Side-chain preferences of a minibinder against a DUF4440 domain-containing protein

A strand tryptophan, accompanied by methionines and tyrosines, marked the site studied on the target, a DUF4440 domain-containing protein from Pseudomonadota. All structures and outcomes described here were computed predictions, and none was tested by experiment.

The target sequence was: METEVRTLFERYERLFRQALAGEADMDEVASLYASDVIAASPAGVMSGKNDQQLRNVMAQGYAHYRDIGTRRMRIRDIRVAPIDGLHCMASVAWTATYARDDLAETAIDFEVHYLVQVRDGEARVFGWVSGDEQALLKRHGVV

The 63-residue starting binder was: SLFDFLKTLSQDELFELLDDFQDYIDEHPDDPDISEEVKEIKREVKYFVMFFGSDGHNDILAA

Structure prediction before any mutation:
């Protein structure tokens, strides 16, 4: 379980690096997720499908991250808490680095908690709980 | 584009927009063509909120 989850997030980090370089394979990005996903935050809970419309939105999101000067997205730590034989929570500590002509290089630390299912040796994210990314970006002058 | 517009909105505004689309759908049950088009737009807004859009989500970083 833990090995498959760490492999998932290593892939996640690599695909993000490729996307920042404008070279993401959106089918490979979509493969990080289950067919159905749930996102939760203090503002609420939403559900969605891992379909073509989602891929299109993700691609535009990556373009936006390039436009605001995202240089790196790196995992600092992964903590895996098993729930049962197939499921866990992965708490992933990220550092995002931003730089552009009007912004000195800025590093922002944050954490996301992912729900992961491991089936037949493959891990997929089926949900996550996140904080307020835009508030973080604004506080640090990124946006 | 719709994405460019959505990224200018606050989280409260995004959720209000989703509610407005749902209200519109609920108020026009007899027009399936309009209802489907509005549902598709609402889904794009929802995906934005789930992955990028706000003060309160984001597998951001990880789209």
């Amino acid at each position: 379980m833990e090995t498959e989850v760490r492999t998932l997030f290593e892939r996640y980090e690599r695909l993000f690096r490729q996307a920042l370089a404008g070279e993401a394979d959106m089918d490979e990005v979509a493969s990080l997720y289950a067919s159905d996903v749930i996102a939760a935050s203090p503002a609420g809970v939403m559900s969605g499908k891992n379909d073509q419309q989602l891929r299109n939105v993700m691609a535009q999101g990556y373009a936006h991250y390039r436009d605001i000067g995202t240089r790196r997205m790196r995992i600092r730590d992964i903590r895996v808490a098993p729930i049962d034989g197939l499921h866990c929570m992965a708490s992933v500590a990220w550092t995002a680095t931003y730089a552009r002509d009007d912004l000195a290089e800025t590093a922002i630390d944050f954490e996301v908690h992912y729900l992961v299912q491991v089936r037949d040796g493959e891990a997929r994210v089926f949900g996550w709980v996140s904080g307020d990314e835009q508030a973080l970006l604004k506080r640090h002058g990124v946006v | 584009s719709l994405f460019d517009f959505l990224k200018t909105l606050s989280q409260d505004e995004l959720f209000e927009l989703l509610d407005d689309f749902q209200d519109y759908i609920d108020e026009h049950p007899d027009d399936p063509d309009i209802s489907e088009e509005v549902k598709e737009i609402k889904r794009e807004v929802k995906y934005f909120v789930m992955f990028f859009g706000s003060d309160g989500h984001n597998d951001i970083l990880a789209a």

Each mutant was compared with the parent sequence, meaning the best design at that point, and its mutations were carried forward only if it improved on that design.

The binder was altered by F15I/F48D/M50I/N58R, and its predicted grip was greatly loosened. In the parent, Met50 on helix 3 had lain across target Val37, Ala39 and Met46 to Gly48, while Phe15 on helix 2 had met target Ala43 and Met46. The mutant could not be placed reliably. Branched isoleucine may have fitted the strands less well than flexible methionine, although the other mutations could have contributed.

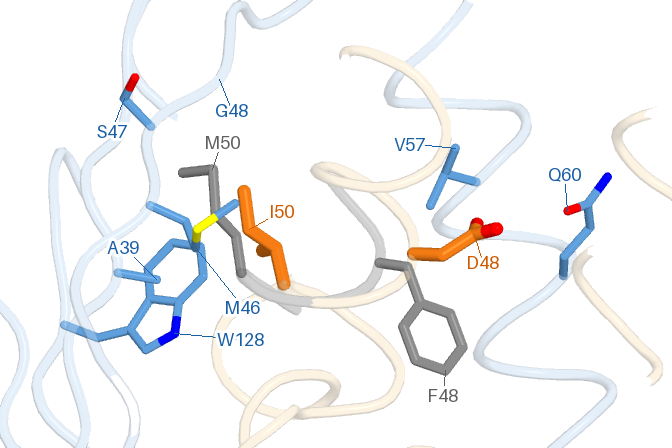
M50I and F48D near target Ala39, Met46, Val57 and Trp128, with old side chains gray, new ones orange and target residues blue. These views use one predicted model apiece and draw its polar contacts as dashes; only those that persist from model to model count as bonds in the text.

The binder was changed by D4M/F15L/E44D/A62P, and enhanced binding was predicted, making this the parent sequence. In the C-terminal loop, Pro62 exchanged alanine's backbone hydrogen bond to target Tyr33 for one to Tyr12, and settled against Phe16, Met73 and Phe110, a hydrophobic group suited to its ring. Binder Asp44 bonded to target Gln53, whereas glutamate had rested on Val57. Binder Leu15 only grazed the target and Met4 made no lasting contact, so positions 62 and 44 were the likelier contributors.

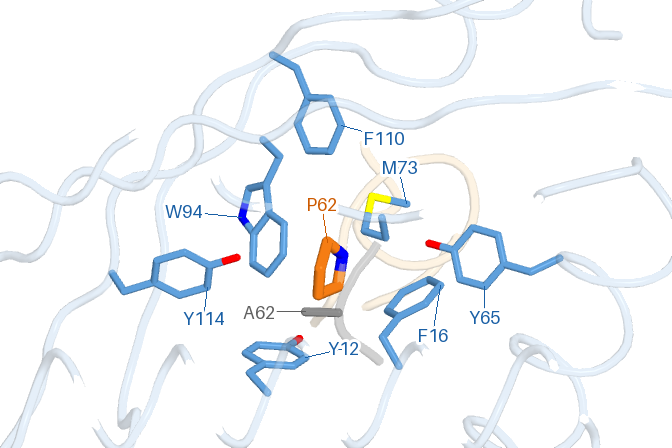
A62P among target Tyr12, Phe16, Met73 and Phe110.

For E40L/M50A/F51I/D55A, predicted binding was far lower. No dependable complex emerged. Binder Met50 had covered the target strands, and Phe51 had reached target Tyr33, Leu54, Met58 and Trp128. Shrinking both neighbours plausibly hollowed out the hydrophobic centre of the interface, although two acidic side chains were removed as well.

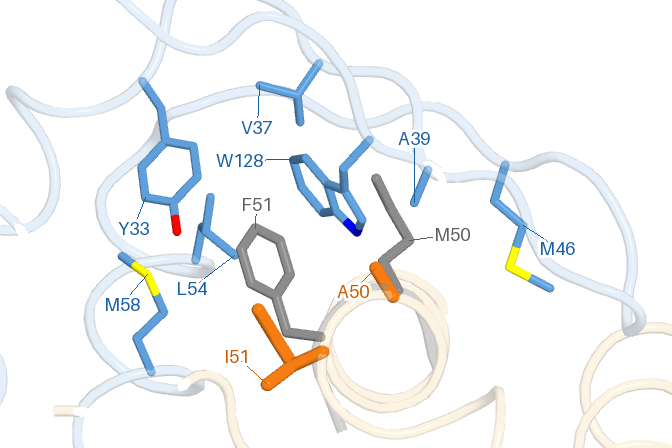
M50A and F51I, laid onto the earlier design's pose, near target Val37, Met46, Leu54 and Trp128.

In the L15V/R43L/D44K/I60V mutant, the modelled association was weaker than in the parent sequence. Binder Arg43 and Asp44 had both hydrogen-bonded to target Gln53. Their replacements merely leaned on it, and the backbone bond from binder Glu40 also disappeared. In the loop, Val60 retained target Tyr65 and Phe110 but lacked isoleucine's reach to Glu133 and Leu137. Either set of losses could have mattered.

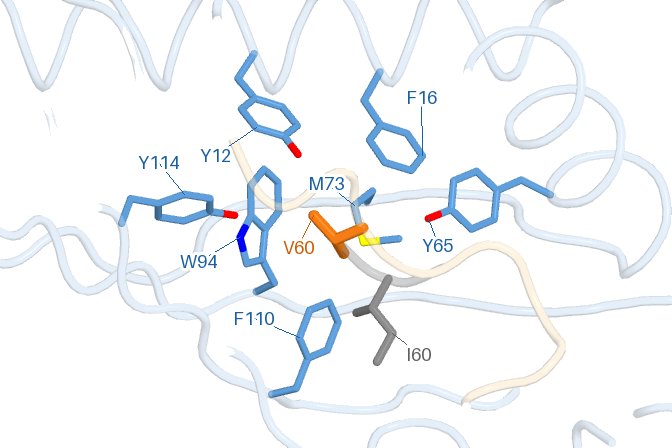
I60V, with the old binder laid onto the new pose, near target Tyr65, Met73 and Phe110.

Y47Q/F48V/F52M/H57I was expected to weaken the complex severely. Tyr47 on binder helix 3 had fitted against target Gly48, Gln53, Leu54 and Val57 while hydrogen-bonding to Asp51 and the Lys49 backbone. Binder Phe52 had covered target Val57, Met58 and Gly61. Losing these rings was a plausible cause, but the mutant's position was too uncertain to interpret.

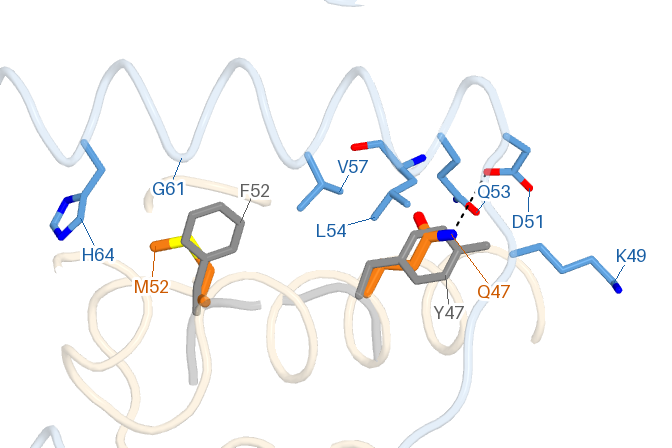
Y47Q and F52M beside target Lys49, Asp51, Val57 and Gly61.

Between F3R/F51W and the parent sequence, the predicted advantage lay heavily with the parent. Phe3 on binder helix 1 had rested on target Gln60, Gly61 and His64, and binder Phe51 had occupied the pocket by target Leu54 and Trp128. With no credible arrangement for the mutant, an unwelcome charge at the first site and crowding at the second both remained possible.

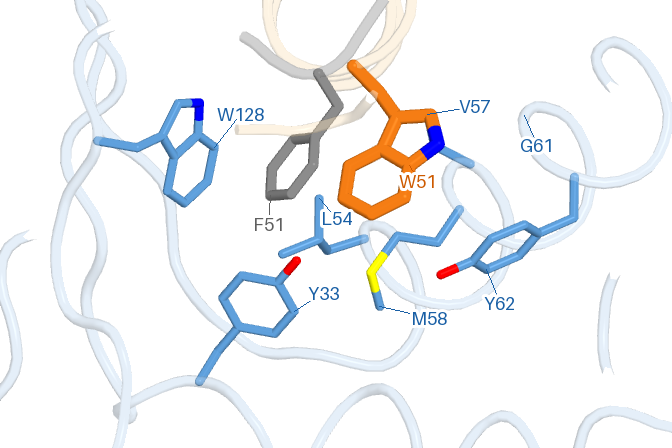
F51W among target Tyr33, Leu54, Met58 and Trp128.

Altering the binder by F51L/N58G tightened its predicted grip, and both mutations were carried forward. Leu51 kept target Leu54, Met58 and Trp128 and traded Tyr33 for Val57. The backbone of binder Met50 gained a hydrogen bond to target Trp128, and binder Leu15 closed onto target Ala43. Leucine may have let helix 3 seat better, while Gly58, itself scarcely in contact, may have eased the turn of the binder's loop.

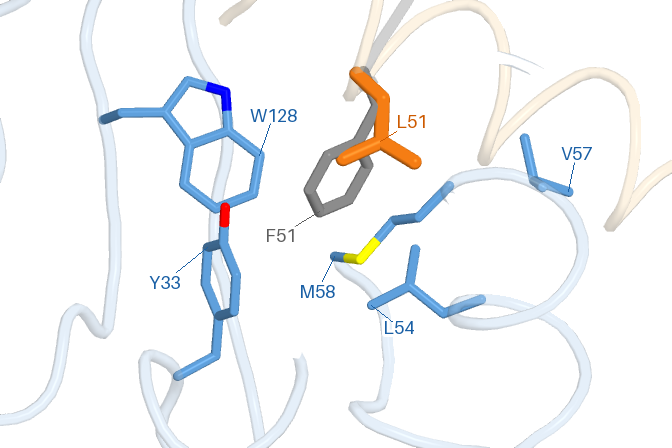
F51L among target Leu54, Val57, Met58 and Trp128.

The binder was changed by E40Y/D44S/F52W/A63W, and impaired binding followed in the prediction. Terminal Trp63 added contacts with target Tyr33, Met58, Tyr62 and Trp128, and binder Trp52 hydrogen-bonded to target Tyr65. However, binder Met50, while gaining target Leu54, lost Ala39 and its bond to Trp128. The added bulk may have made new contacts at the expense of better ones.

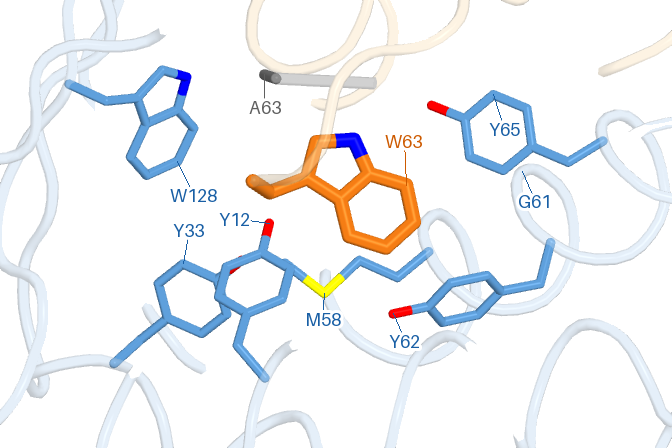
A63W beside target Tyr33, Met58, Tyr62 and Trp128.

For F3V/D59N, computed binding was lower. Binder Val3 touched target Gln60 and formed a backbone bond to it, but no longer spanned Gly61 and His64. A glycine leaves a flat patch on a helix, which a ring probably covered better. A new contact between binder Asn59 and target Val143 was evidently not enough to compensate.

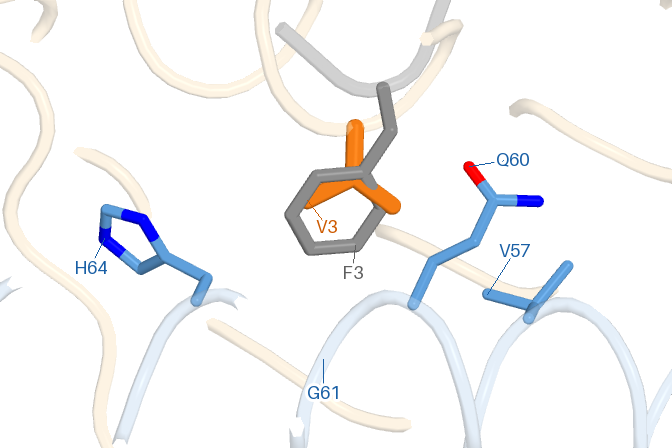
F3V facing target Gln60, Gly61 and His64.

In the F3V/F52Y mutant, the predicted association was weaker than in the parent sequence. Val3 again gave up target Gly61 and His64, while binder Tyr52 held target Gly61 and Tyr65 but lost Val57. The recurrence cast suspicion on F3V, although it was never tested alone.

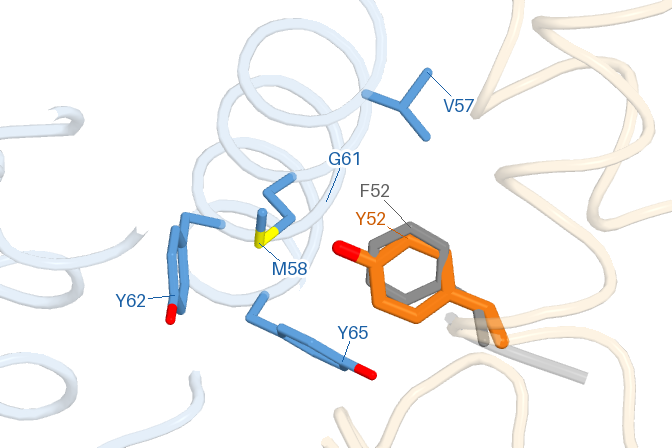
F52Y beside target Val57, Gly61 and Tyr65.

L15Y/E40L/Y47S/D55S was expected to weaken the complex greatly. The mutant had no trustworthy placement. Serine was too short to reproduce both the packing of binder Tyr47 and its hydrogen bonds to target Lys49 and Asp51, which offered a likely, though not isolated, cause.

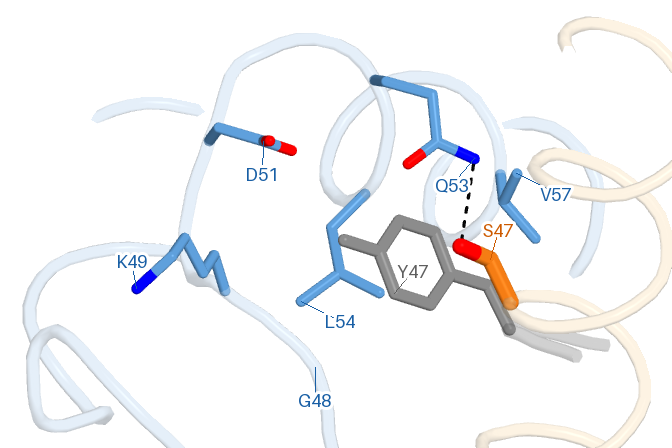
Y47S near target Lys49, Asp51, Leu54 and Val57.

Comparing L18R/D55E with the parent sequence gave a large predicted advantage to the parent. Leu18 on helix 2 had pressed against target Met46, which arginine only brushed. The binder shifted, and its Leu15 left target Ala43. Binder Glu55 skimmed target Pro42, Gly131 and Asp132, whereas aspartate had lacked a stable partner. Placing a charge against the nonpolar methionine may have driven the displacement.

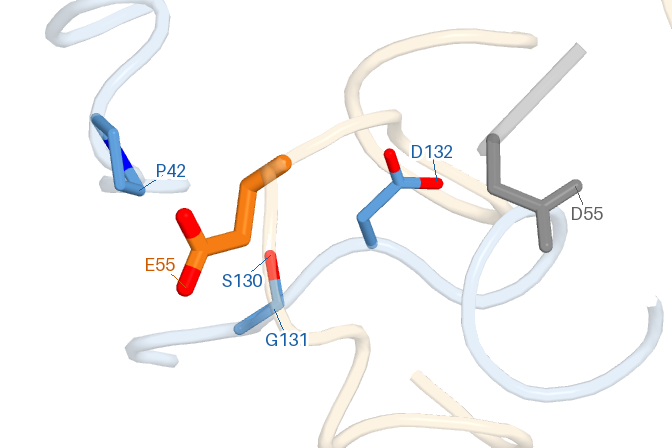
D55E, with the old binder laid onto the new pose, near target Pro42, Gly131 and Asp132.

The binder was altered by K7V/F52Y/D59I/A63P, which tightened its modelled grip and gave a new parent sequence. Unlike the unengaged aspartate, Ile59 reached a hydrophobic patch of target Ile68, Leu137 and Val142. Binder Pro63 kept the backbone bond to target Tyr12, added one to Tyr114 and lay against Trp128. Binder Val7 stayed on target His64 without lysine's hydrogen bond, and binder Tyr52 again relinquished target Val57. The new contacts at positions 59 and 63 seemed the best explanation, though their shares could not be separated.

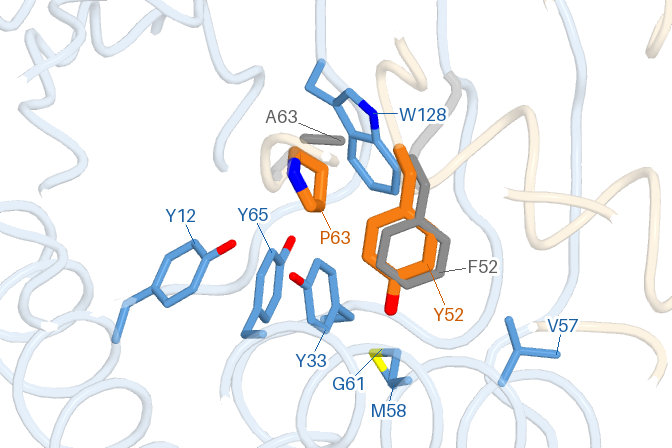
F52Y and A63P near target Tyr12, Gly61, Tyr65 and Trp128.

Changing the binder by Y47F/L61F led to impaired predicted binding. Phe47 still met target Gln53, Leu54 and Val57, but without the hydroxyl it lost the bonds to Lys49 and Asp51. Binder Phe61 lost target Phe110 and gained a backbone bond to Tyr65, and binder Arg43 formed a salt bridge with target Asp51. The result suggested a role for the hydroxyl, with L61F a possible contributor.

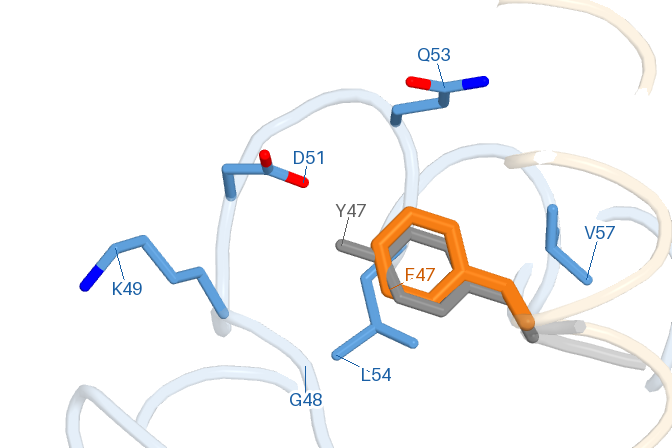
Y47F beside target Lys49, Asp51, Gln53 and Leu54.

For V38A/R43Q, predicted binding was roughly steady, and the parent sequence was retained. Binder position 38 had no persistent contact in either form, and Gln43 stayed against target Gln53 without arginine's hydrogen bond. That particular bond therefore appeared dispensable.

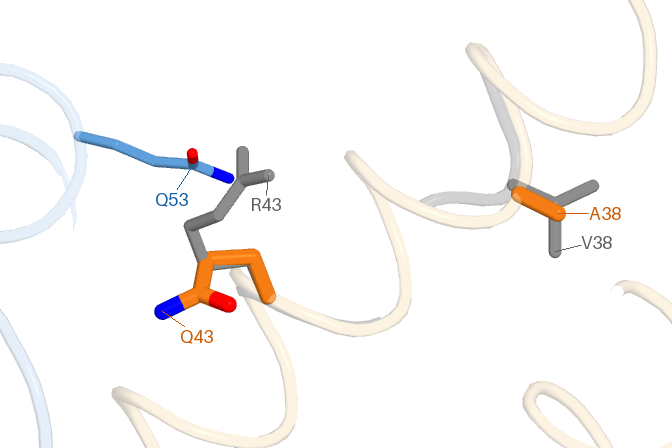
R43Q and V38A with target Gln53.

In the E40Q/Y47Q/L51G/Y52H mutant, the computed association was far weaker than in the parent sequence. No bound arrangement could be assigned with confidence. The mutations removed both the Tyr47 ring and the leucine that had filled the space by target Leu54, Met58 and Trp128, and glycine may also have destabilised helix 3.

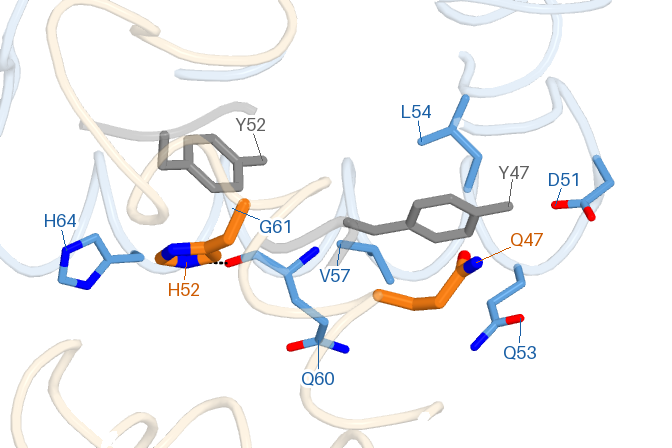
Y47Q and Y52H near target Asp51, Leu54, Val57 and Gly61.

S10A/Q11E/D44Y/K46R was expected to weaken the complex. Binder Arg46 added a hydrogen bond to target Ser47, and binder Glu11 settled on target Ala43, but Tyr44 replaced aspartate's bond to target Gln53 with packing on Gln53 and Val57. Binder Arg43 switched from bonding target Gln53 to pairing with Asp51, and binder Leu18 and Met50 lost target Met46 and Ala39, respectively. These scattered losses probably outweighed the gains.

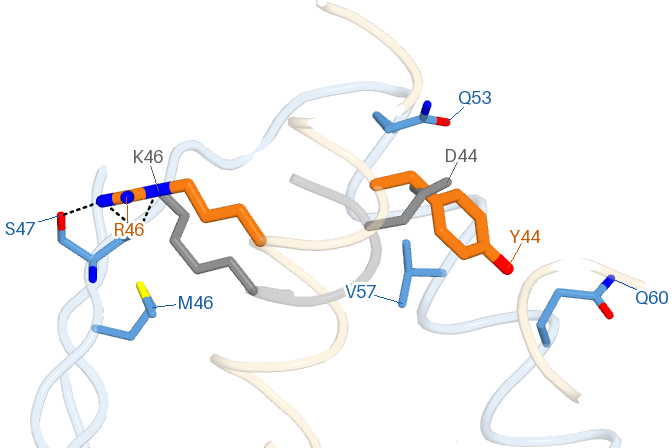
K46R and D44Y beside target Met46, Ser47, Gln53 and Val57.

The best design overall carried D4M/K7V/F15L/E44D/F51L/F52Y/N58G/D59I/A62P/A63P. It had a confidently modelled interface and was predicted to bind far better than the starting binder.

Its sequence was: SLFMFLVTLSQDELLELLDDFQDYIDEHPDDPDISEEVKEIKRDVKYFVMLYGSDGHGIILPP

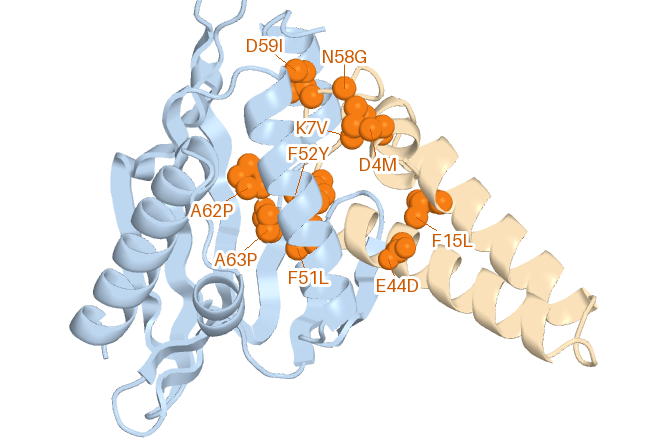
The whole final complex, with the target pale blue, the binder pale orange and side chains that differ from the start as orange spheres.

Because mutations came in groups, preferences at single positions remained inferences. The predictions favored an interface centred on binder helix 3, with Tyr47 offering both ring and hydroxyl around target Asp51, flexible Met50 crossing the strands, and a moderately sized Leu51 beside target Trp128. In support, they favored aspartate at 44 for target Gln53, a nonpolar residue at 18 for target Met46, and aromatic rings at 3 and 52 over target Gly61. In the C-terminal loop, they favored isoleucine at 59 and prolines at 62 and 63 against hydrophobic surfaces. They disfavored mutants that replaced binder Tyr47 or Met50, shortened Phe3, put a charge at 3 or 18, or introduced tryptophan at 51, 52 or 63.